# Contacts between an antibody Fv and the MlaB STAS domain

## The surface under the binder

The binder covers a mostly helical face of its target, where a greasy patch of aromatic and small nonpolar side chains is bordered by loops carrying acidic and polar groups. The target is MlaB, the STAS-domain component of the ABC-type Mla transporter that maintains outer membrane lipid asymmetry, here from Micromonosporaceae. The binder is an antibody Fv, a heavy-chain and a light-chain variable domain, each numbered sequentially from its first residue. Everything below is computed, not measured: the structures are modelled, and each outcome reflects how favourably a model judges the interface.

Target sequence: MNHDTRAVELRDELTIQTAAVEFPRLLAALDKNATVRVGLAGVTEMDTAGLQLLLAVRREARRLGGDAEFHDASDAVRAALAIVHLDDKLRPAGGAG

Starting binder sequence: VH: EVQLVESGGGLVQPGGSLRLSCAASGFNVRYYAIHWVRQAPGKGLEWVAYIFAYFGNIYYADSVKGRFTISADTSKNTAYLQMNSLRAEDTAVYYCARYYGYKPGSSDSYWGQGTLVTVSS VL: DIQMTQSPSSLSASVGDRVTITCRASQSITNYLAWYQQKPGKAPKLLIYSASNLQSGVPSRFSGSRSGTDFTLTISSLQPEDFATYYCQQSRSFPYTFGQGTKVEIK

Modelled complex:
Amino acid sequence: MNHDTRAVELRDELTIQTAAVEFPRLLAALDKNATVRVGLAGVTEMDTAGLQLLLAVRREARRLGGDAEFHDASDAVRAALAIVHLDDKLRPAGGAG
Amino acid sequence: EVQLVESGGGLVQPGGSLRLSCAASGFNVRYYAIHWVRQAPGKGLEWVAYIFAYFGNIYYADSVKGRFTISADTSKNTAYLQMNSLRAEDTAVYYCARYYGYKPGSSDSYWGQGTLVTVSS
Amino acid sequence: DIQMTQSPSSLSASVGDRVTITCRASQSITNYLAWYQQKPGKAPKLLIYSASNLQSGVPSRFSGSRSGTDFTLTISSLQPEDFATYYCQQSRSFPYTFGQGTKVEIK
Repeated sequence: MNHDTRAVELRDELTIQTAAVEFPRLLAALDKNATVRVGLAGVTEMDTAGLQLLLAVRREARRLGGDAEFHDASDAVRAALAIVHLDDKLRPAGGAG
Repeated sequence: EVQLVESGGGLVQPGGSLRLSCAASGFNVRYYAIHWVRQAPGKGLEWVAYIFAYFGNIYYADSVKGRFTISADTSKNTAYLQMNSLRAEDTAVYYCARYYGYKPGSSDSYWGQGTLVTVSS
Repeated sequence: DIQMTQSPSSLSASVGDRVTITCRASQSITNYLAWYQQKPGKAPKLLIYSASNLQSGVPSRFSGSRSGTDFTLTISSLQPEDFATYYCQQSRSFPYTFGQGTKVEIK
């Protein structure tokens, strides 16, 4: 049962070069039946690998019975999401928008 | 304790093949990038290949592209370097490594002790 | 590909000397640069990551700095155990590349 919401902040580059550092760190923040809040305000650059990493974290969270919610998308994140039309795939499961 | 152990080096003729293994312990190779780096006798370090198994991201140095294949078997917690069409200039000590060298707080650097590959007639 | 031009190729110095080794990147790599020490028959050992951050367990006489595409490793007071070859490596873009190395010999 989800009792607490954990928060993790990402910053700087979220790219093929940084995914190997960020992925295990984000996975360690996941708990069974829990939602993790991932802040994106500090992300200054994002490529396709960065997007795949965020989707994979949410997939792994849902496999554990929880979710991952992405918040405060930076301009870099918004531009990447808008180009590929994936805005709604990163929104909170129970929320609008 | 994180450890990496290379094996499979040896003497091989030009045009031959050899498969190197990188056995990891203390971490799951599925979730971390693994690199191969080589060093010819008396020469400097040369980065060779990269795998991030979870996402299937694989990159090679131009000097080995098309001849070498990096892979991982997560059930054995082992990465591999399949080396085909070997040439004399491939003679080197081959290291496998888990390392990052770029972000603040990113201080991991784990290397094996290396395995020697000699390509000679 | 990003070339890393390292200088000098070798140097001789006395215990206690200040030693400076430089690397120049052929294009911007921001702070995606590491410095390694390698002794004969051993794997490379990380000294500096992200251009200027000291790796845990590395003596404070080692430091790194960046000015644009120029990077410097400094040993403030050379010790007998610092006899080794030093390499820079960029990790900004694939293929990752090393400088050619600097062999430090003690007089």

In the modelled starting complex, heavy-chain F52, Y54 and F55 in CDR-H2 gather around target F23, with Y54 also hydrogen-bonded to target E60. Heavy-chain Y31 and Y32 in CDR-H1 lie against target F23, L27 and P24. In CDR-H3, heavy-chain Y100 and Y102 lie along target A20 to Q17, and K103 forms a salt bridge with target E22. The light chain covers the loop edge, near target E13, Q17 and E45.

## CDR-H1 and the F23–P24 patch

Carrying heavy-chain Y31V + light-chain T30R, the binder is predicted to form a stronger interaction with the target than the starting design does, and this mutant becomes the current lead. Heavy-chain V31 keeps the nonpolar contact with target F23 and L27 that Y31 had. Light-chain T30, in CDR-L1, has no lasting contact, whereas R30 lies against target E13 and forms salt bridges with E13 and E45. The gain plausibly reflects this new charge pairing, although the two mutations are not separated.

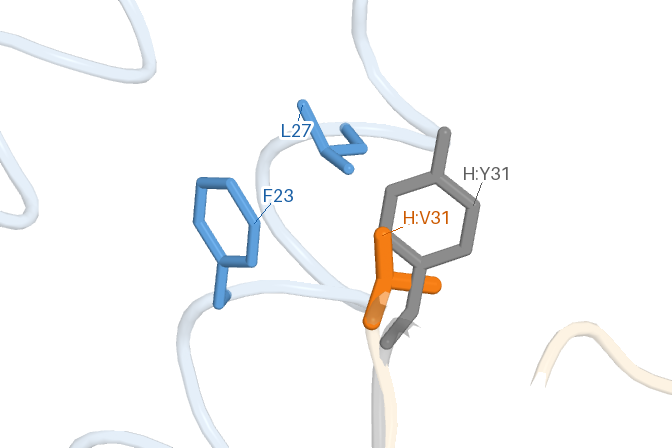
Close-up of heavy-chain Y31V beside target F23 and L27, with the old side chain gray, the new one orange and the target blue. Each close-up shows one of several predicted models, with close polar atoms joined by dashes; some don't hold up in repeat predictions, and the text doesn't count them.

Model output for heavy-chain Y32W + N57M + Y59M: impaired predicted binding, so the current lead stays. Heavy-chain W32 still rests on target P24, and M57, in CDR-H2, still touches target I16. The visible loss is at heavy-chain position 59, where tyrosine covers I16 and methionine makes no lasting contact. That lost contact may contribute, but the three mutations cannot be told apart.

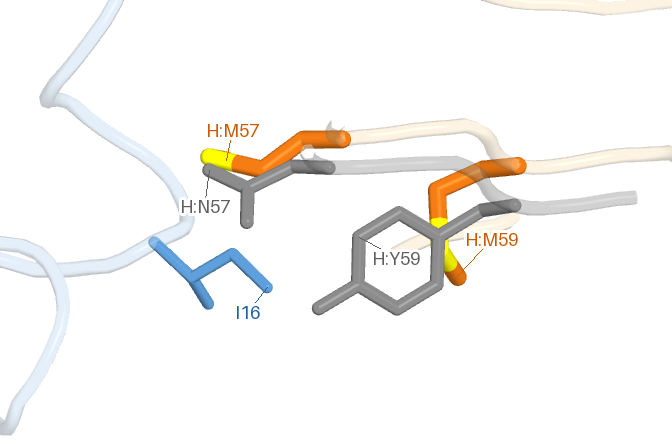
Close-up of heavy-chain N57M and Y59M beside target I16.

Heavy-chain Y32I + light-chain R92W likely makes a much looser binder than the current lead, which is kept. Before the change, heavy-chain Y32 covers target P24, and light-chain R92, in CDR-L3, forms a salt bridge with target E45. The model cannot place the mutant reliably, so its new contacts are unknown. Tryptophan carries no charge to pair with E45, one possible source of the loss; isoleucine at position 32 may be another.

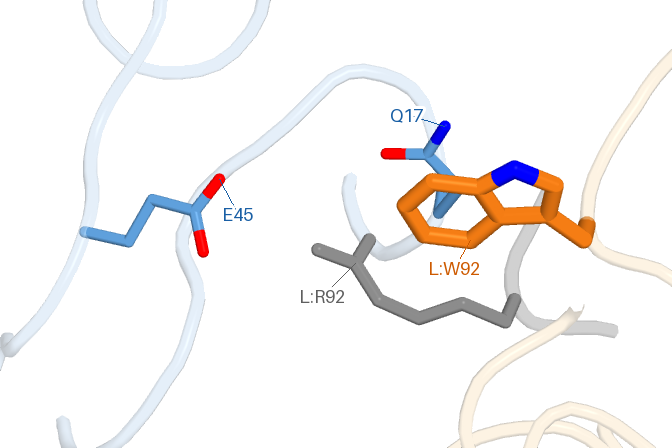
Close-up of light-chain R92W beside target Q17 and E45.

Heavy-chain Y32E + light-chain S93R is predicted to weaken binding severely, and the current lead is unchanged. Heavy-chain E32 remains against target P24, and light-chain position 93 only grazes target Q17 with either residue. The contact list therefore hardly changes. A negative charge against a nonpolar proline is a poor match, which may explain part of the drop.

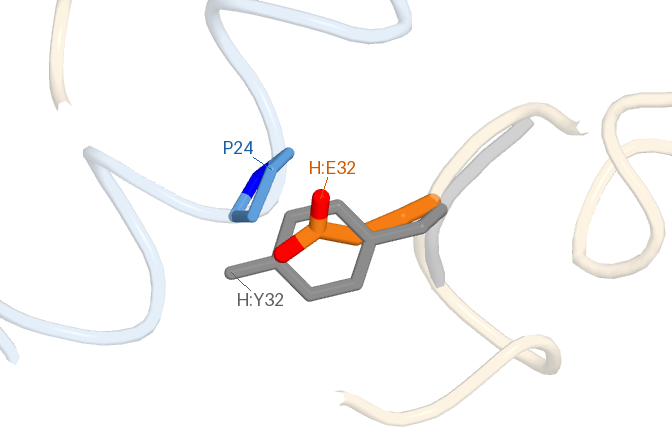
Close-up of heavy-chain Y32E beside target P24.

If the binder takes on heavy-chain Y32R + F52L + light-chain F94L, its engagement with the target will likely be badly impaired; the current lead stands. Three aromatic rings are removed: Y32 from target P24, F52 from target A19, A20 and F23, and light-chain F94 from a slight contact with target I16 and Q17. No trustworthy pose remains to show what replaces them. The shared loss of aromatic surface is a reasonable suspect, with no single mutation identified.

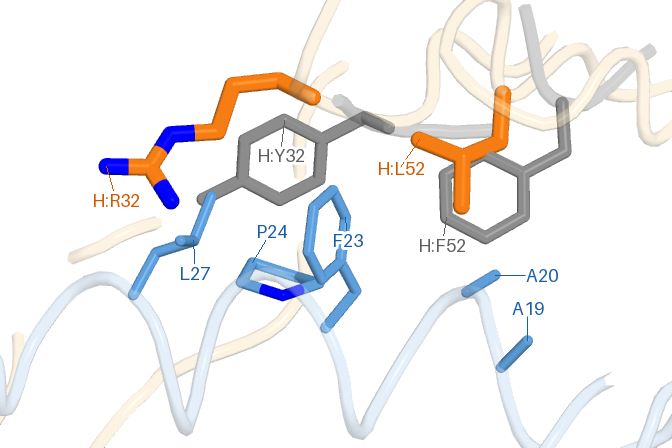
Close-up of heavy-chain Y32R and F52L beside target A19, A20, F23, P24 and L27.

## CDR-H2 and the light-chain edge

Carrying heavy-chain V31Y + Y32F + N57R, the binder is predicted to form a stronger interaction than the current lead, and it takes over that role. Heavy-chain Y31 returns to target F23 and L27, and F32 keeps an aromatic ring on P24. Heavy-chain R57 retains I16, reaches target A49 and hydrogen-bonds to Q52. Light-chain Y32, meanwhile, loses its contacts with target E13. The longer, polar arginine probably helps by engaging Q52, but the other two mutations may share the credit.

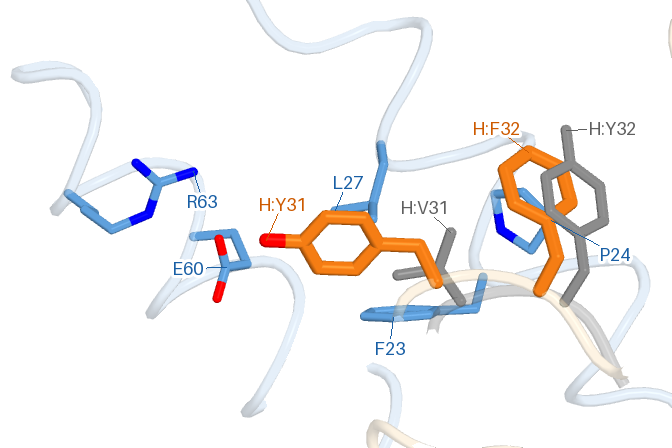
Close-up of heavy-chain V31Y and Y32F beside target F23, P24, L27, E60 and R63.

Model output for heavy-chain R57D + light-chain S93N: strongly impaired predicted binding, with the current lead retained. Heavy-chain D57 still touches target I16 but loses both A49 and the hydrogen bond to Q52. Light-chain position 93 has no lasting contact before or after. Suspicion therefore falls mainly on the shorter, oppositely charged aspartate, without proof that it acts alone.

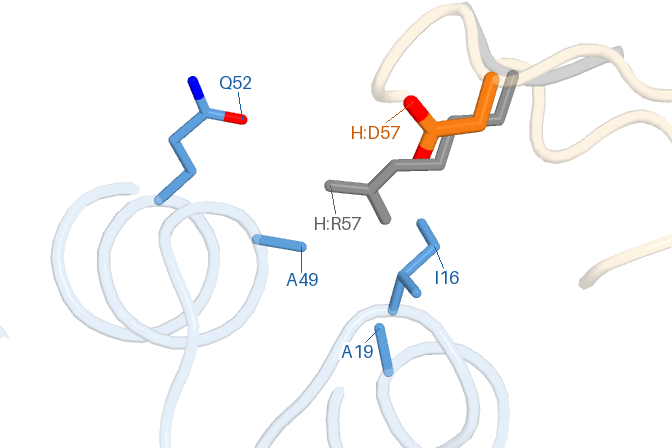
Close-up of heavy-chain R57D beside target I16, A19, A49 and Q52.

Heavy-chain A33V + light-chain R92H likely makes a tighter binder than the current lead, and both mutations are carried forward. In CDR-H1, heavy-chain A33 only brushes target A20, while V33 sits firmly against it. Light-chain R92 by now merely grazes target Q17; H92 hydrogen-bonds to Q17 through its own backbone. Heavy-chain R57 gives up A49 in exchange. Valine's larger nonpolar surface against an alanine is a likely contributor.

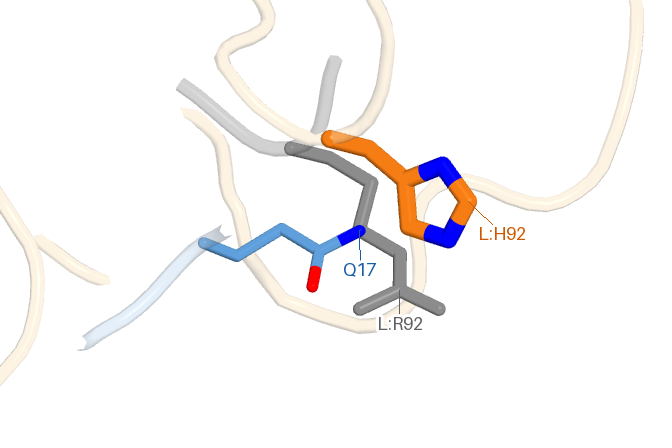
Close-up of light-chain R92H beside target Q17.

Heavy-chain Y54F + R57N + light-chain R30G is predicted to weaken binding severely, so the current lead remains. In that lead, heavy-chain Y54 covers target F23, A56 and E60 and hydrogen-bonds to E60; R57 holds I16 and Q52; light-chain R30 pairs with E13 and E45. The mutant has no dependable pose. Phenylalanine and glycine both remove polar or charged groups that face acidic residues, a plausible cause that remains shared.

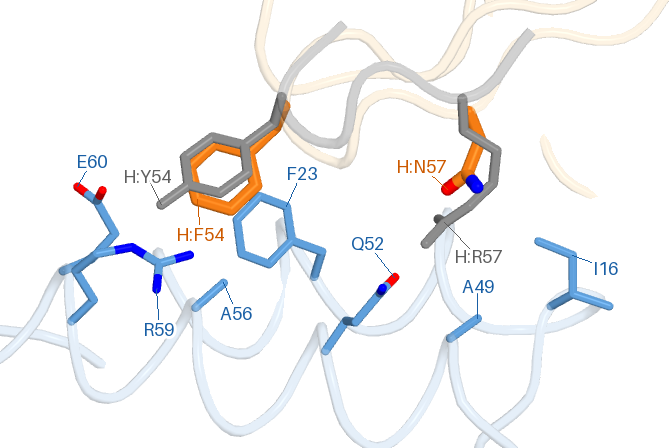
Heavy-chain Y54F and R57N, laid onto the earlier design's pose, beside target I16, F23, A49, Q52, A56, R59 and E60.

If the binder takes on heavy-chain Y54W + Y59V + Y100F, its engagement with the target will likely be greatly impaired, and the current lead is kept. Heavy-chain Y54 begins with its contacts to F23, A56 and E60, Y59 with a faint touch on I16, and Y100, in CDR-H3, with A20 and V21. The modelled mutant complex is too uncertain to read. Tryptophan is bulkier than tyrosine and may fit poorly, but the contacts cannot settle which mutation matters.

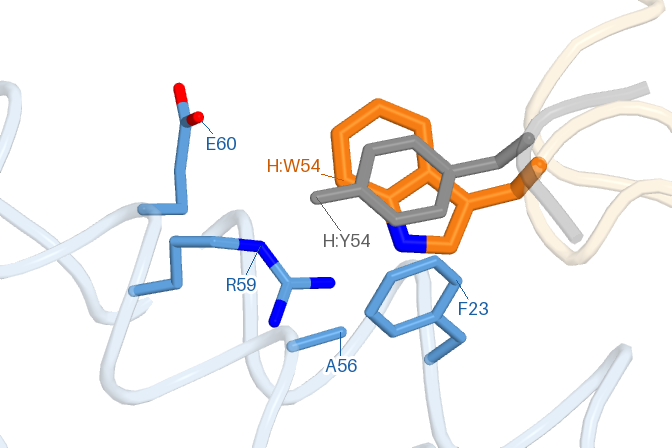
Close-up of heavy-chain Y54W beside target F23, A56, R59 and E60.

## CDR-H3 and the neighbouring loops

Carrying heavy-chain R57T + Y102K, the binder is predicted to form a weaker interaction than the current lead, which therefore stays. Heavy-chain T57 only skims target I16 and loses Q52. In CDR-H3, Y102 hydrogen-bonds to target E13 and covers T18; K102 makes a salt bridge with E13 but leaves T18. The new charge pair evidently does not offset the combined losses, perhaps because threonine is too short to replace arginine.

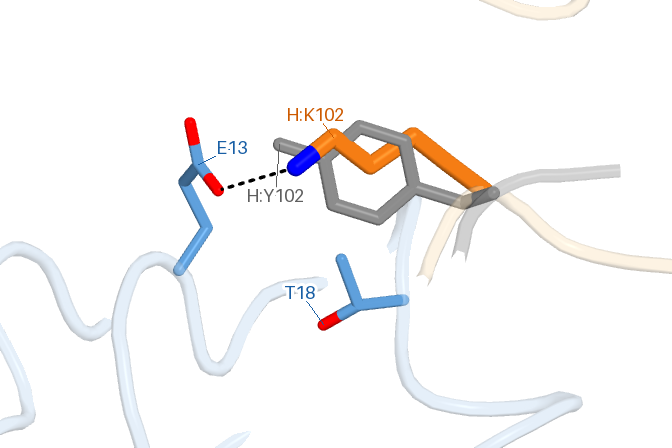
Close-up of heavy-chain Y102K beside target E13 and T18.

Model output for heavy-chain Y100E + light-chain R30W: severely impaired predicted binding, leaving the current lead in place. Heavy-chain Y100 covers target A20 and V21, and light-chain R30 pairs with E13 and E45. The mutant's placement is unreliable, so neither replacement can be assigned contacts. Both mutations are unfavourable on paper: glutamate brings charge to a nonpolar spot, and tryptophan removes charge from an acidic one.

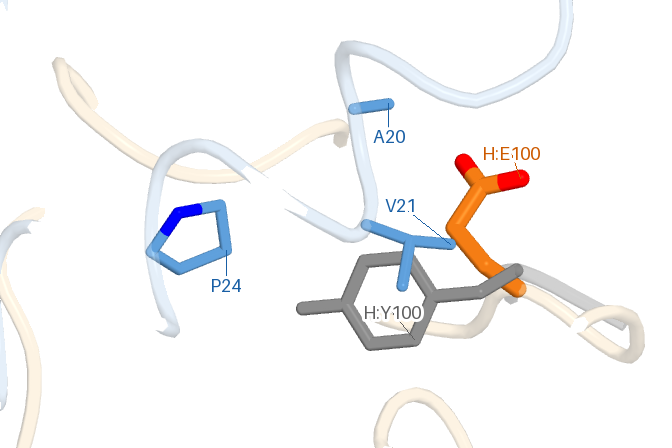
Close-up of heavy-chain Y100E beside target A20, V21 and P24.

Heavy-chain Y100I + K103P + S106L likely makes the binder neither tighter nor looser, and the current lead is not replaced. On paper much is lost: Y100 leaves A20 and V21, S106 leaves V21, and K103 gives up its salt bridge with target E22 and its hydrogen bond to the backbone of R11. P103 just grazes V21, and neighbouring heavy-chain Y99 newly covers it. These contacts do not explain why the prediction holds level.

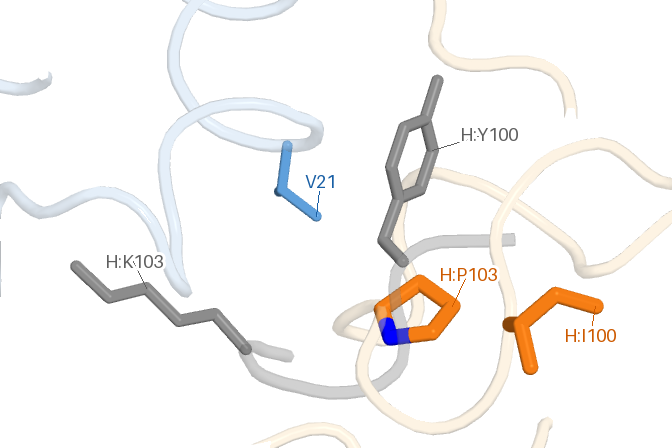
Heavy-chain Y100I and K103P beside target V21, with the old binder laid onto the new pose.

Heavy-chain Y31D + F32M + R57V is predicted to weaken binding severely, and the current lead persists. The starting contacts are Y31 on target F23 and L27, F32 on P24, and R57 on I16 with its hydrogen bond to Q52. No confident arrangement emerges for the mutant. Aspartate's charge suits the nonpolar F23–L27 patch poorly, though the other two mutations may be equally to blame.

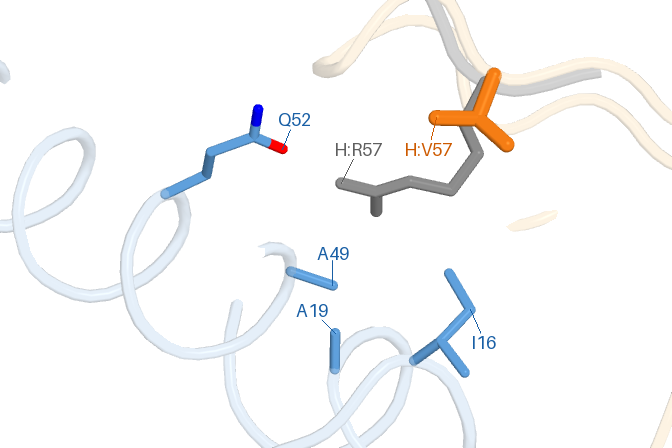
Heavy-chain R57V, laid onto the earlier design's pose, beside target I16, A19, A49 and Q52.

If the binder takes on heavy-chain Y54N + Y100F + light-chain R30V, its engagement with the target will likely be profoundly impaired, and the current lead holds. Heavy-chain Y54 again starts on F23, A56 and E60, Y100 on A20 and V21, and light-chain R30 on E13 and E45. The model offers no reliable mutant pose. Asparagine lacks the aromatic ring that covers F23, a likely but unisolated part of the loss.

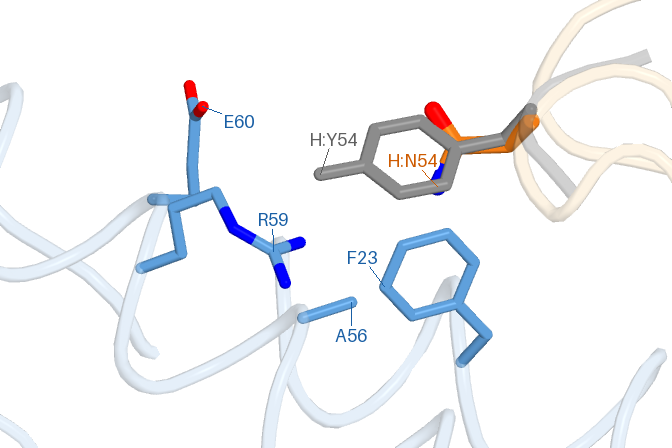
Close-up of heavy-chain Y54N beside target F23, A56, R59 and E60.

## The complete interface

The best predicted design is the mutant that introduced heavy-chain A33V + light-chain R92H. Relative to the start it carries heavy-chain Y32F + A33V + N57R and light-chain T30R + R92H, with heavy-chain Y31 restored, and its predicted binding is far stronger.

Final binder sequence: VH: EVQLVESGGGLVQPGGSLRLSCAASGFNVRYFVIHWVRQAPGKGLEWVAYIFAYFGRIYYADSVKGRFTISADTSKNTAYLQMNSLRAEDTAVYYCARYYGYKPGSSDSYWGQGTLVTVSS VL: DIQMTQSPSSLSASVGDRVTITCRASQSIRNYLAWYQQKPGKAPKLLIYSASNLQSGVPSRFSGSRSGTDFTLTISSLQPEDFATYYCQQSHSFPYTFGQGTKVEIK

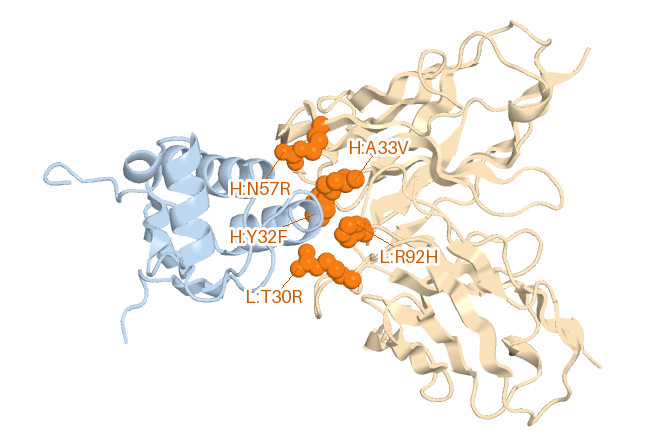
The whole final complex, target pale blue and binder pale orange, with side chains that differ from the start as orange spheres.

## What this surface asks of a binder

The predictions favor an aromatic, nonpolar centre with charge kept to the edge. Around target F23, heavy-chain F52, Y54 and F55 form the core. Every mutant altering F52 or Y54 fares far worse, always alongside other mutations, so keeping both is prudent. Heavy-chain position 31 accepts tyrosine or valine; aspartate appears only in a failing combination. Position 32, on P24, is best served by tyrosine or phenylalanine, while tryptophan, isoleucine, methionine and charged residues all sit in weaker mutants. Valine at position 33 suits A20.

At heavy-chain position 57, the predictions favor arginine, which can reach both I16 and Q52; aspartate, threonine, valine, methionine and a return to asparagine all accompany losses. Light-chain position 30 favors arginine opposite the acidic E13 and E45, since glycine, tryptophan and valine appear only in much weaker mutants. At light-chain position 92, histidine is accepted, and its contact comes from the backbone.

CDR-H3 is harder to read. Tyrosine at position 102 looks preferable to lysine, but the level result with Y100, K103 and S106 all changed warns that a listed contact is not always essential. The main things to avoid are charge against the nonpolar patch and loss of positive charge beside E13 and E45.